# Mutating a minibinder against an Alteromonadaceae DUF2750 domain-containing protein

Target sequence: MLDNDSIHTVTQMREKDAIWILKDDDGCVMLTTDEEDGVPVWSSQEQAVAWTSDDWSHCEPLSINVETWLKKWTVGLMQDQLVIMLNPSEFQEEGVVTSPEAFAEALTK

Starting binder sequence: MIKIKISKKDKEKNLKKLIKFYEKNKNDPNFRAKLFVRRPFPDEDKKYYVILVRFKKYPNFIFEFYFEEKDKEEFKKIKKKIKKLLKQ

A model of the two together, with the target as the first chain:
């Protein structure tokens, strides 16, 4: 179950019909922890672009609509045992970690 | 721009080169190495893993490790070794 700040973030994604990720020439950007890899996601282009400073300057933002995420990304991330990292920032570099299933449930509400 | 690519067969050799390069430079206060992970888009029919190690002082000098799906355990092992080397 996501906390209130995370629910707000996912609501913004649903309302805008956009889930922002980062990519480069080598594929979809992942963040890593000691335990797992996850896909960072943001509710706005501006927040994703804010992450593309300094060491990440070669990355570019890409939006995925909610229907595509639910039909294709959720299944793919589950199969690969990847997590979602909601809204990473300098103050919370891993964002809020959640499962693809919990994220998808929040997107449908 | 200089970008180092490796074949799957040469991954251990490339790792030794990365370690040697890092050890030669780690005491330089302007030397900063960072690990990056890339995957295919989850809705694609491709399965691979990429590790990149980039350096702030040498932005065009990149160590790259490419892994096919069958090599997932090797990817995890090499990623862990590099994270330990870089203390990330």
């Amino acid at each position: 179950m996501l906390d209130n700040d995370s629910i707000h973030t996912v609501t913004q994604m649903r309302e805008k019909d956009a889930i922002w990720i980062l990519k480069d020439d080598d594929g979809c950007v992942m963040l890593t922890t000691d335990e797992e890899d996850g896909v960072p996601v943001w509710s706005s282009q501006e927040q994703a672009v804010a992450w593309t400073s300094d060491d990440w300057s070669h990355c570019e933002p890409l939006s995925i609509n909610v229907e595509t995420w639910l039909k294709k990304w959720t299944v793919g991330l589950m199969q690969d045992q990847l997590v979602i990292m909601l809204n990473p920032s300098e103050f919370q570099e891993e964002g809020v970690v959640t499962s693809p299933e919990a994220f998808a449930e929040a997107l449908t509400k | 721009m200089i970008k180092i690519k490796i074949s799957k067969k040469d991954k251990e050799k490339n790792l030794k080169k990365l370690i040697k390069f890092y050890e030669k430079n780690k005491n330089d206060p302007n030397f900063r190495a960072k690990l990056f992970v890339r995957r295919p888009f989850p809705d694609e029919d491709k399965k691979y893993y990429v590790i990149l190690v980039r350096f702030k002082k040498y932005p065009n000098f990149i160590f790259e490790f490419y892994f096919e799906e069958k090599d997932k355990e090797e990817f995890k092992k090499i990623k862990k070794k590099i994270k330990k080397l870089l203390k990330q």

All structures and binding outcomes here are computed predictions, not assay measurements.

## 1. F41A

Binder loop residue F41, which rests against target K23, L62 and W73, is cut back to alanine. The mutant outperforms the starting design in silico and becomes the baseline. A41 touches only target W73. Elsewhere, binder K34 trades contact with target W56 for a salt bridge to D55, and binder Y48 loses its hydrogen bond to target D26. The phenyl ring may fit this site poorly despite its contacts.

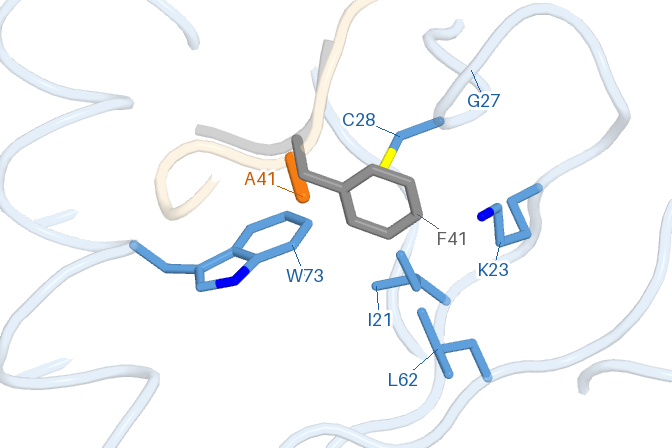
F41A near target K23, L62 and W73, with the old side chain gray, the new one orange and target residues blue. Only one of the repeated predictions is pictured each time, with dashes for its possible hydrogen bonds; the text counts only contacts that most of the models share.

## 2. V37L

V37, on the binder's second strand, forms a backbone hydrogen bond with target M30 and lies against M30 and T32. Predicted affinity rises with leucine, so V37L joins the baseline. L37 keeps the same partners, and binder K83 gains a hydrogen bond to target T32. Leucine's longer reach, with its branch farther from the backbone, may suit this surface.

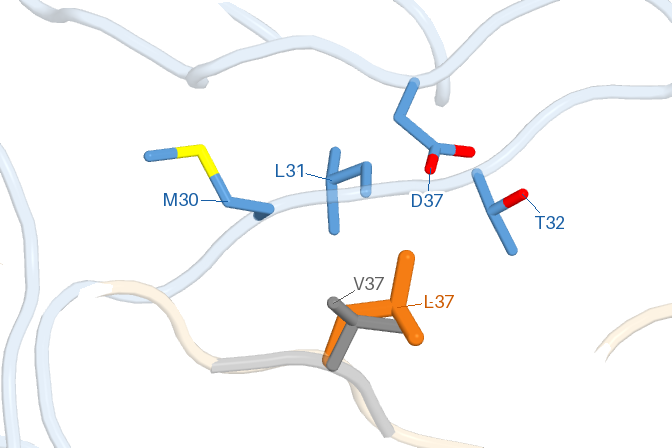
V37L beside target M30 and T32.

## 3. L37Y

Tyrosine replaces binder L37, which touches target M30 and T32. The calculation shows no clear preference, and leucine stays. Y37 retains the backbone bond and packing with target M30 but exchanges T32 for D37 and L82. There appears to be room for a ring, with gains offsetting losses.

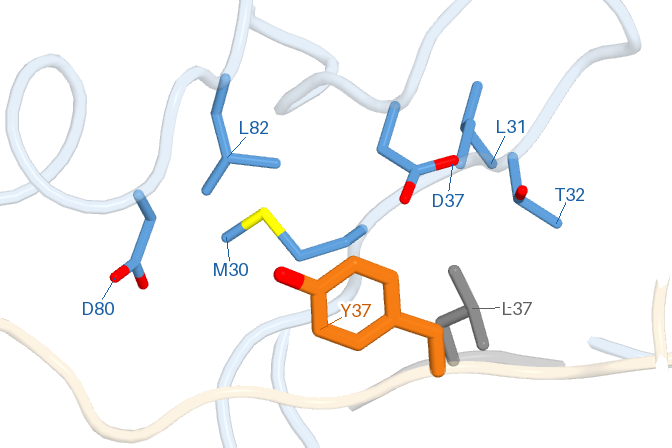
L37Y among target M30, T32, D37 and L82.

## 4. D43W

Binder loop residue D43, lying against target T68 and K72, becomes tryptophan. This mutant underperforms the baseline in silico and is dropped. W43 settles against target I64 and W73, while binder A41 loses its own contact with W73. The bulky indole may disturb how the loop sits.

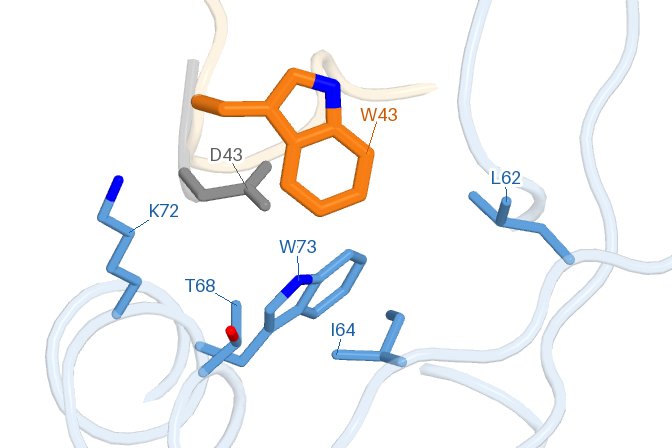
D43W with target I64, T68, K72 and W73.

## 5. R38W

On the binder's second strand, R38 makes a salt bridge with target D24, hydrogen-bonds to H58 and contacts D26, G27 and V29. Tryptophan is strongly disfavored by the calculation, so arginine remains. The mutant cannot be placed reliably on the target, leaving its contacts unknown. Losing a positive charge in this acidic patch, while adding a rigid ring, is the likely cause.

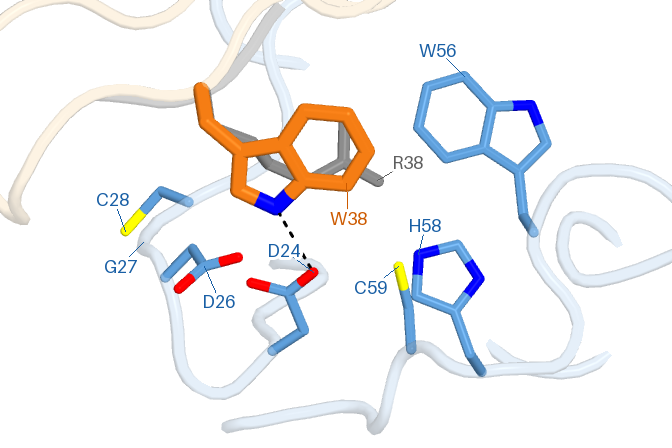
R38W with target D24, D26, G27 and H58.

## 6. L52E

L52, on the binder's third strand, leans against target D26. With glutamate there, predicted affinity falls, and the baseline stands. E52 puts a negative charge near target D24 and D26, suggesting repulsion. Farther off, binder A41 loses target W73, and binder K83 gains packing against target T32.

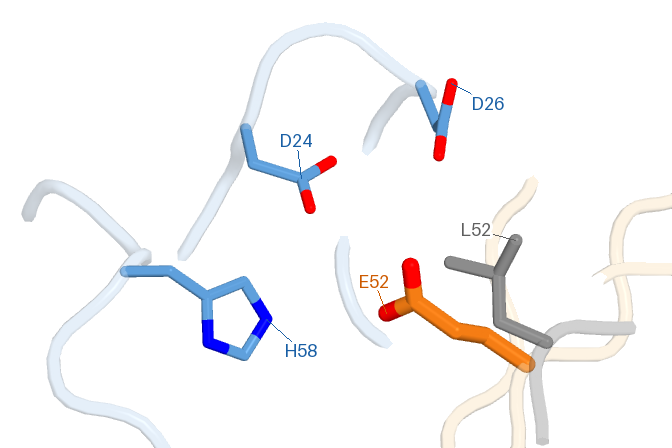
L52E near target D24, D26 and H58.

## 7. L37I

Binder L37, in contact with target M30 and T32, is swapped for its isomer isoleucine. Predicted affinity falls sharply, and leucine is kept. I37 has the same partners and backbone bond, so the contacts do not explain the drop. Isoleucine and valine both branch at the beta carbon and both trail leucine, hinting that this shape fits poorly.

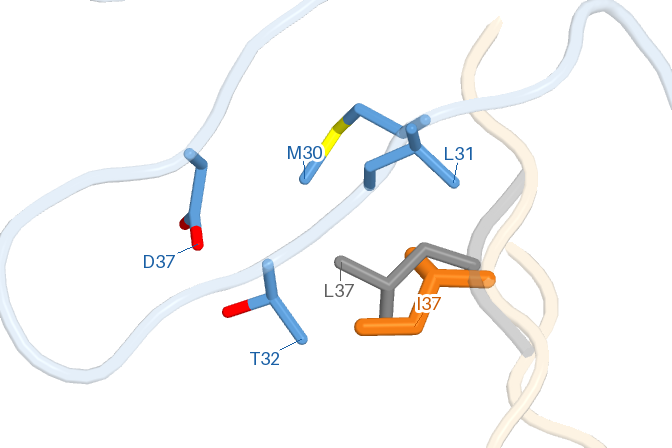
L37I alongside target M30 and T32.

## 8. L35F

Phenylalanine replaces L35, a residue of the binder's second strand that only grazes target T32. The mutation is computed to be unfavorable and is left out. F35 makes fuller contact with T32, which does not account for the loss. Accommodating the ring may cost more than the contact returns.

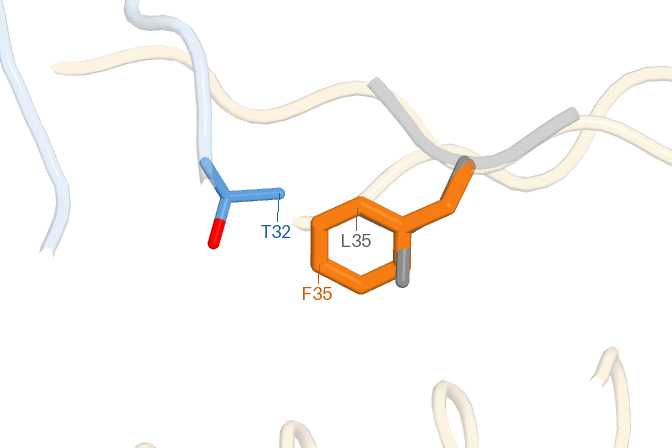
L35F next to target T32.

## 9. D43S

Binder D43, which touches target T68 and K72, is shortened to serine. Predicted affinity is essentially unchanged, so aspartate stays. S43 keeps only the contact with target K72. The negative charge seems dispensable in this baseline, where a small polar residue is tolerated better than tryptophan.

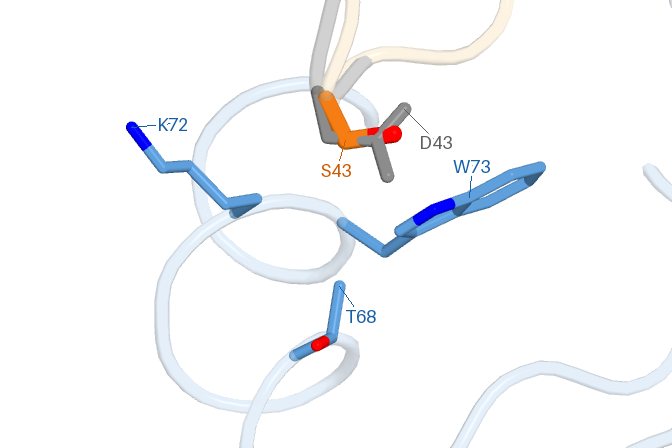
D43S near target T68, K72 and W73.

## 10. K83Q

From the binder's second helix, K83 hydrogen-bonds to target T32 and the backbone of T33. The calculation disfavors glutamine, and lysine remains. Q83 merely brushes both threonines. The shorter, neutral side chain probably cannot reproduce the bonds made by lysine's ammonium group.

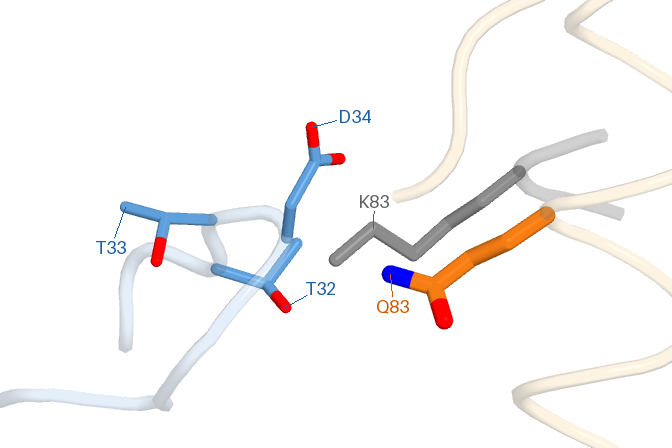
K83Q beside target T32, T33 and D34.

## 11. R32E

Binder loop residue R32 forms salt bridges with target D54 and D55, and glutamate reverses its charge. The mutant underperforms in silico and is set aside. E32 has no lasting contact with the target, presumably because the aspartates now repel it.

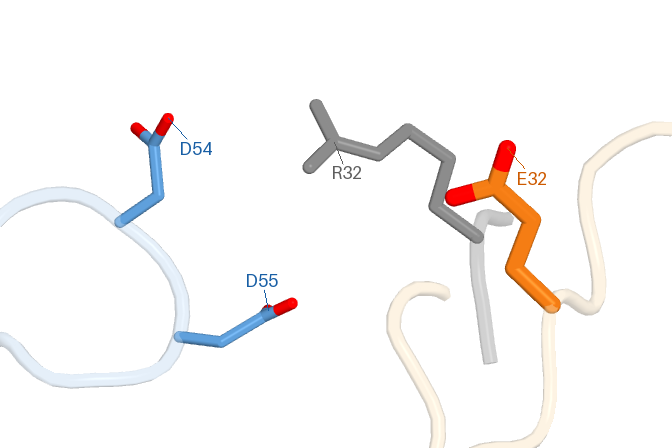
R32E with target D54 and D55.

## 12. F36Y

F36, on the binder's second strand, sits against target D55 and W56. Adding a hydroxyl to make tyrosine is computed to be unfavorable, so F36 stays. Y36 touches the same residues, and the contacts offer no explanation. One possibility is that the hydroxyl sheds water without finding a hydrogen-bond partner.

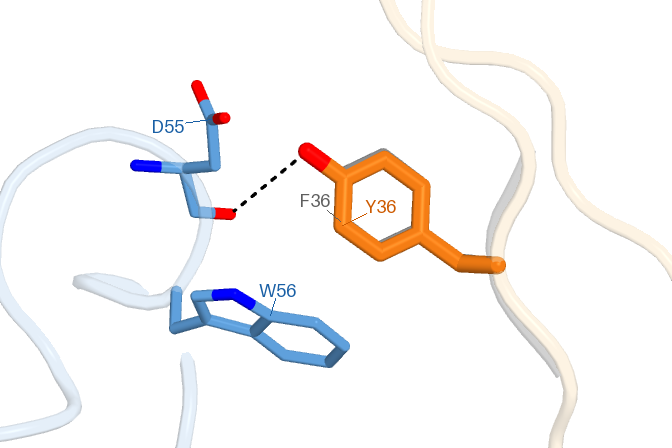
F36Y against target D55 and W56.

## 13. F36K

Lysine now replaces the binder's F36 ring beside target D55 and W56. Predicted affinity falls, leaving the baseline as it is. K36 hydrogen-bonds to the backbone of target D55 but loses the packing against both residues. A nonpolar ring seems worth more here than a positive charge, even next to an aspartate.

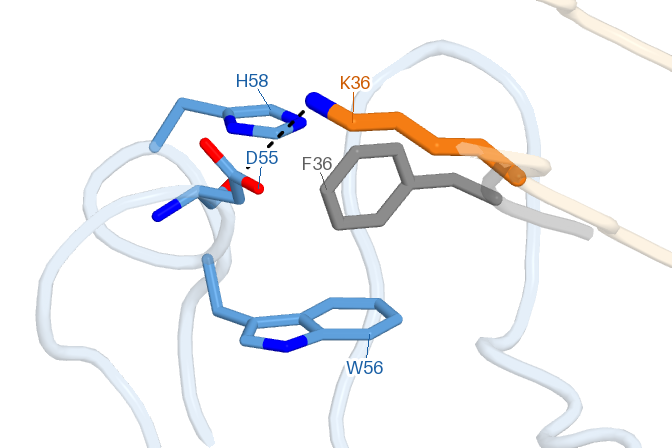
F36K near target D55, W56 and H58.

## 14. A41I

Binder A41, touching only target W73, grows to isoleucine. The mutant outperforms the baseline in silico by a wide margin and replaces it. I41 contacts target K23, G27, C28, L62 and W73. Binder R38 also gains contact with target C28, binder K46 meets target D25, and binder D43 forms a salt bridge with target K72. A branched aliphatic side chain likely fills a pocket that alanine leaves partly empty and phenylalanine fits awkwardly.

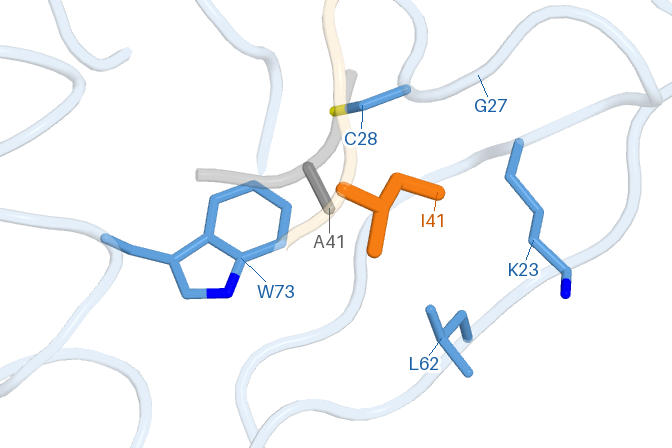
A41I among target K23, G27, C28, L62 and W73.

## 15. L37H

In the current baseline, binder L37 lies against target M30 and keeps its backbone bond there. Histidine is disfavored by the calculation and is not adopted. H37 preserves both interactions, touches target D37 and hydrogen-bonds to T32. Binder R39 shifts its packing from target C28 to L82, binder K46 gains a salt bridge to target D26, and binder Y49 loses target D80. These rearrangements, or a polar imidazole against methionine, may outweigh the new bonds.

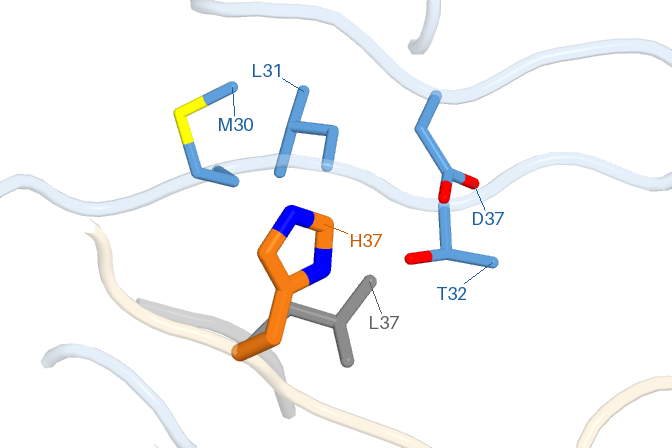
L37H beside target M30, T32 and D37.

## 16. E44Y

Binder loop residue E44, which forms a salt bridge with target K23, becomes tyrosine. Mutant and baseline perform about equally in silico, and glutamate is retained. Y44 rests on target L62 instead, so nonpolar contact may compensate for the lost ion pair.

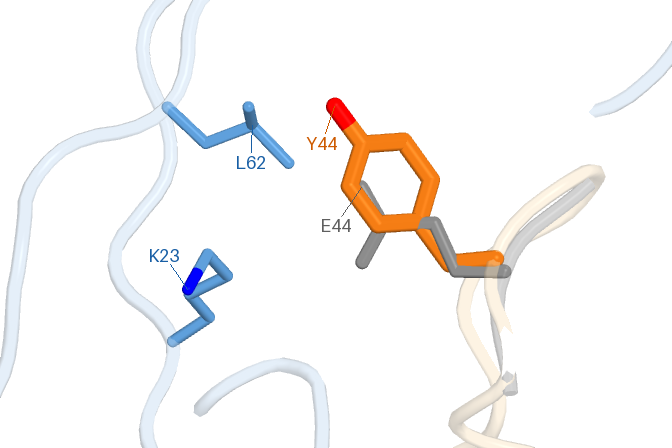
E44Y with target K23 and L62.

## The final design and what the target favors

The best design carries V37L and F41I, the latter reached by way of alanine. Its predicted affinity is far above that of the start, and its interface is modelled with confidence.

Final binder sequence: MIKIKISKKDKEKNLKKLIKFYEKNKNDPNFRAKLFLRRPIPDEDKKYYVILVRFKKYPNFIFEFYFEEKDKEEFKKIKKKIKKLLKQ

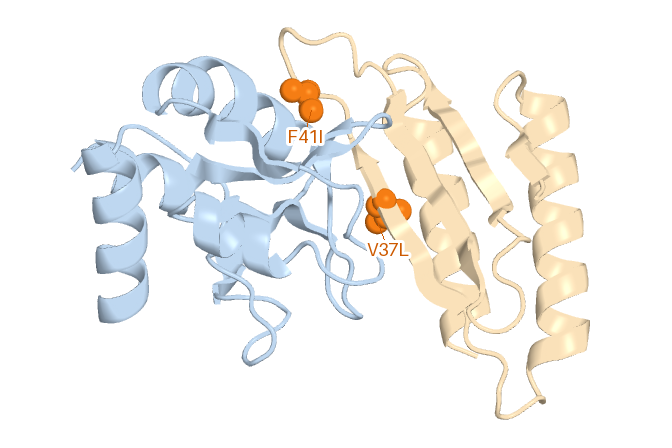
The final complex, with the target pale blue, the binder pale orange and the changed side chains, L37 and I41, as orange spheres.

The predictions favor a binder strand that pairs with the target's backbone, with binder positions 37 and 39 bonding to target M30 and C28. Along that strand they prefer phenylalanine at 36 against target W56, leucine at 37 against target M30 (tyrosine is tolerated), and arginine at 38 facing target D24. In the following loop, isoleucine at 41 gives the largest computed gain, nestled by target L62 and W73.

Around this core, the calculation favors basic residues facing the target's acidic and polar surface: binder R32 at target D54 and D55, and binder K83 at target T32 and T33. Binder positions 43 and 44 allow some latitude, accepting serine and tyrosine respectively.

On the binder, the predictions argue against glutamate at 32 or 52, tryptophan at 38 or 43, beta-branched residues or histidine at 37, tyrosine or lysine at 36, phenylalanine at 35 or 41, and glutamine at 83. Extra contacts alone do not ensure higher predicted affinity, and side-chain shape and charge appear to matter more.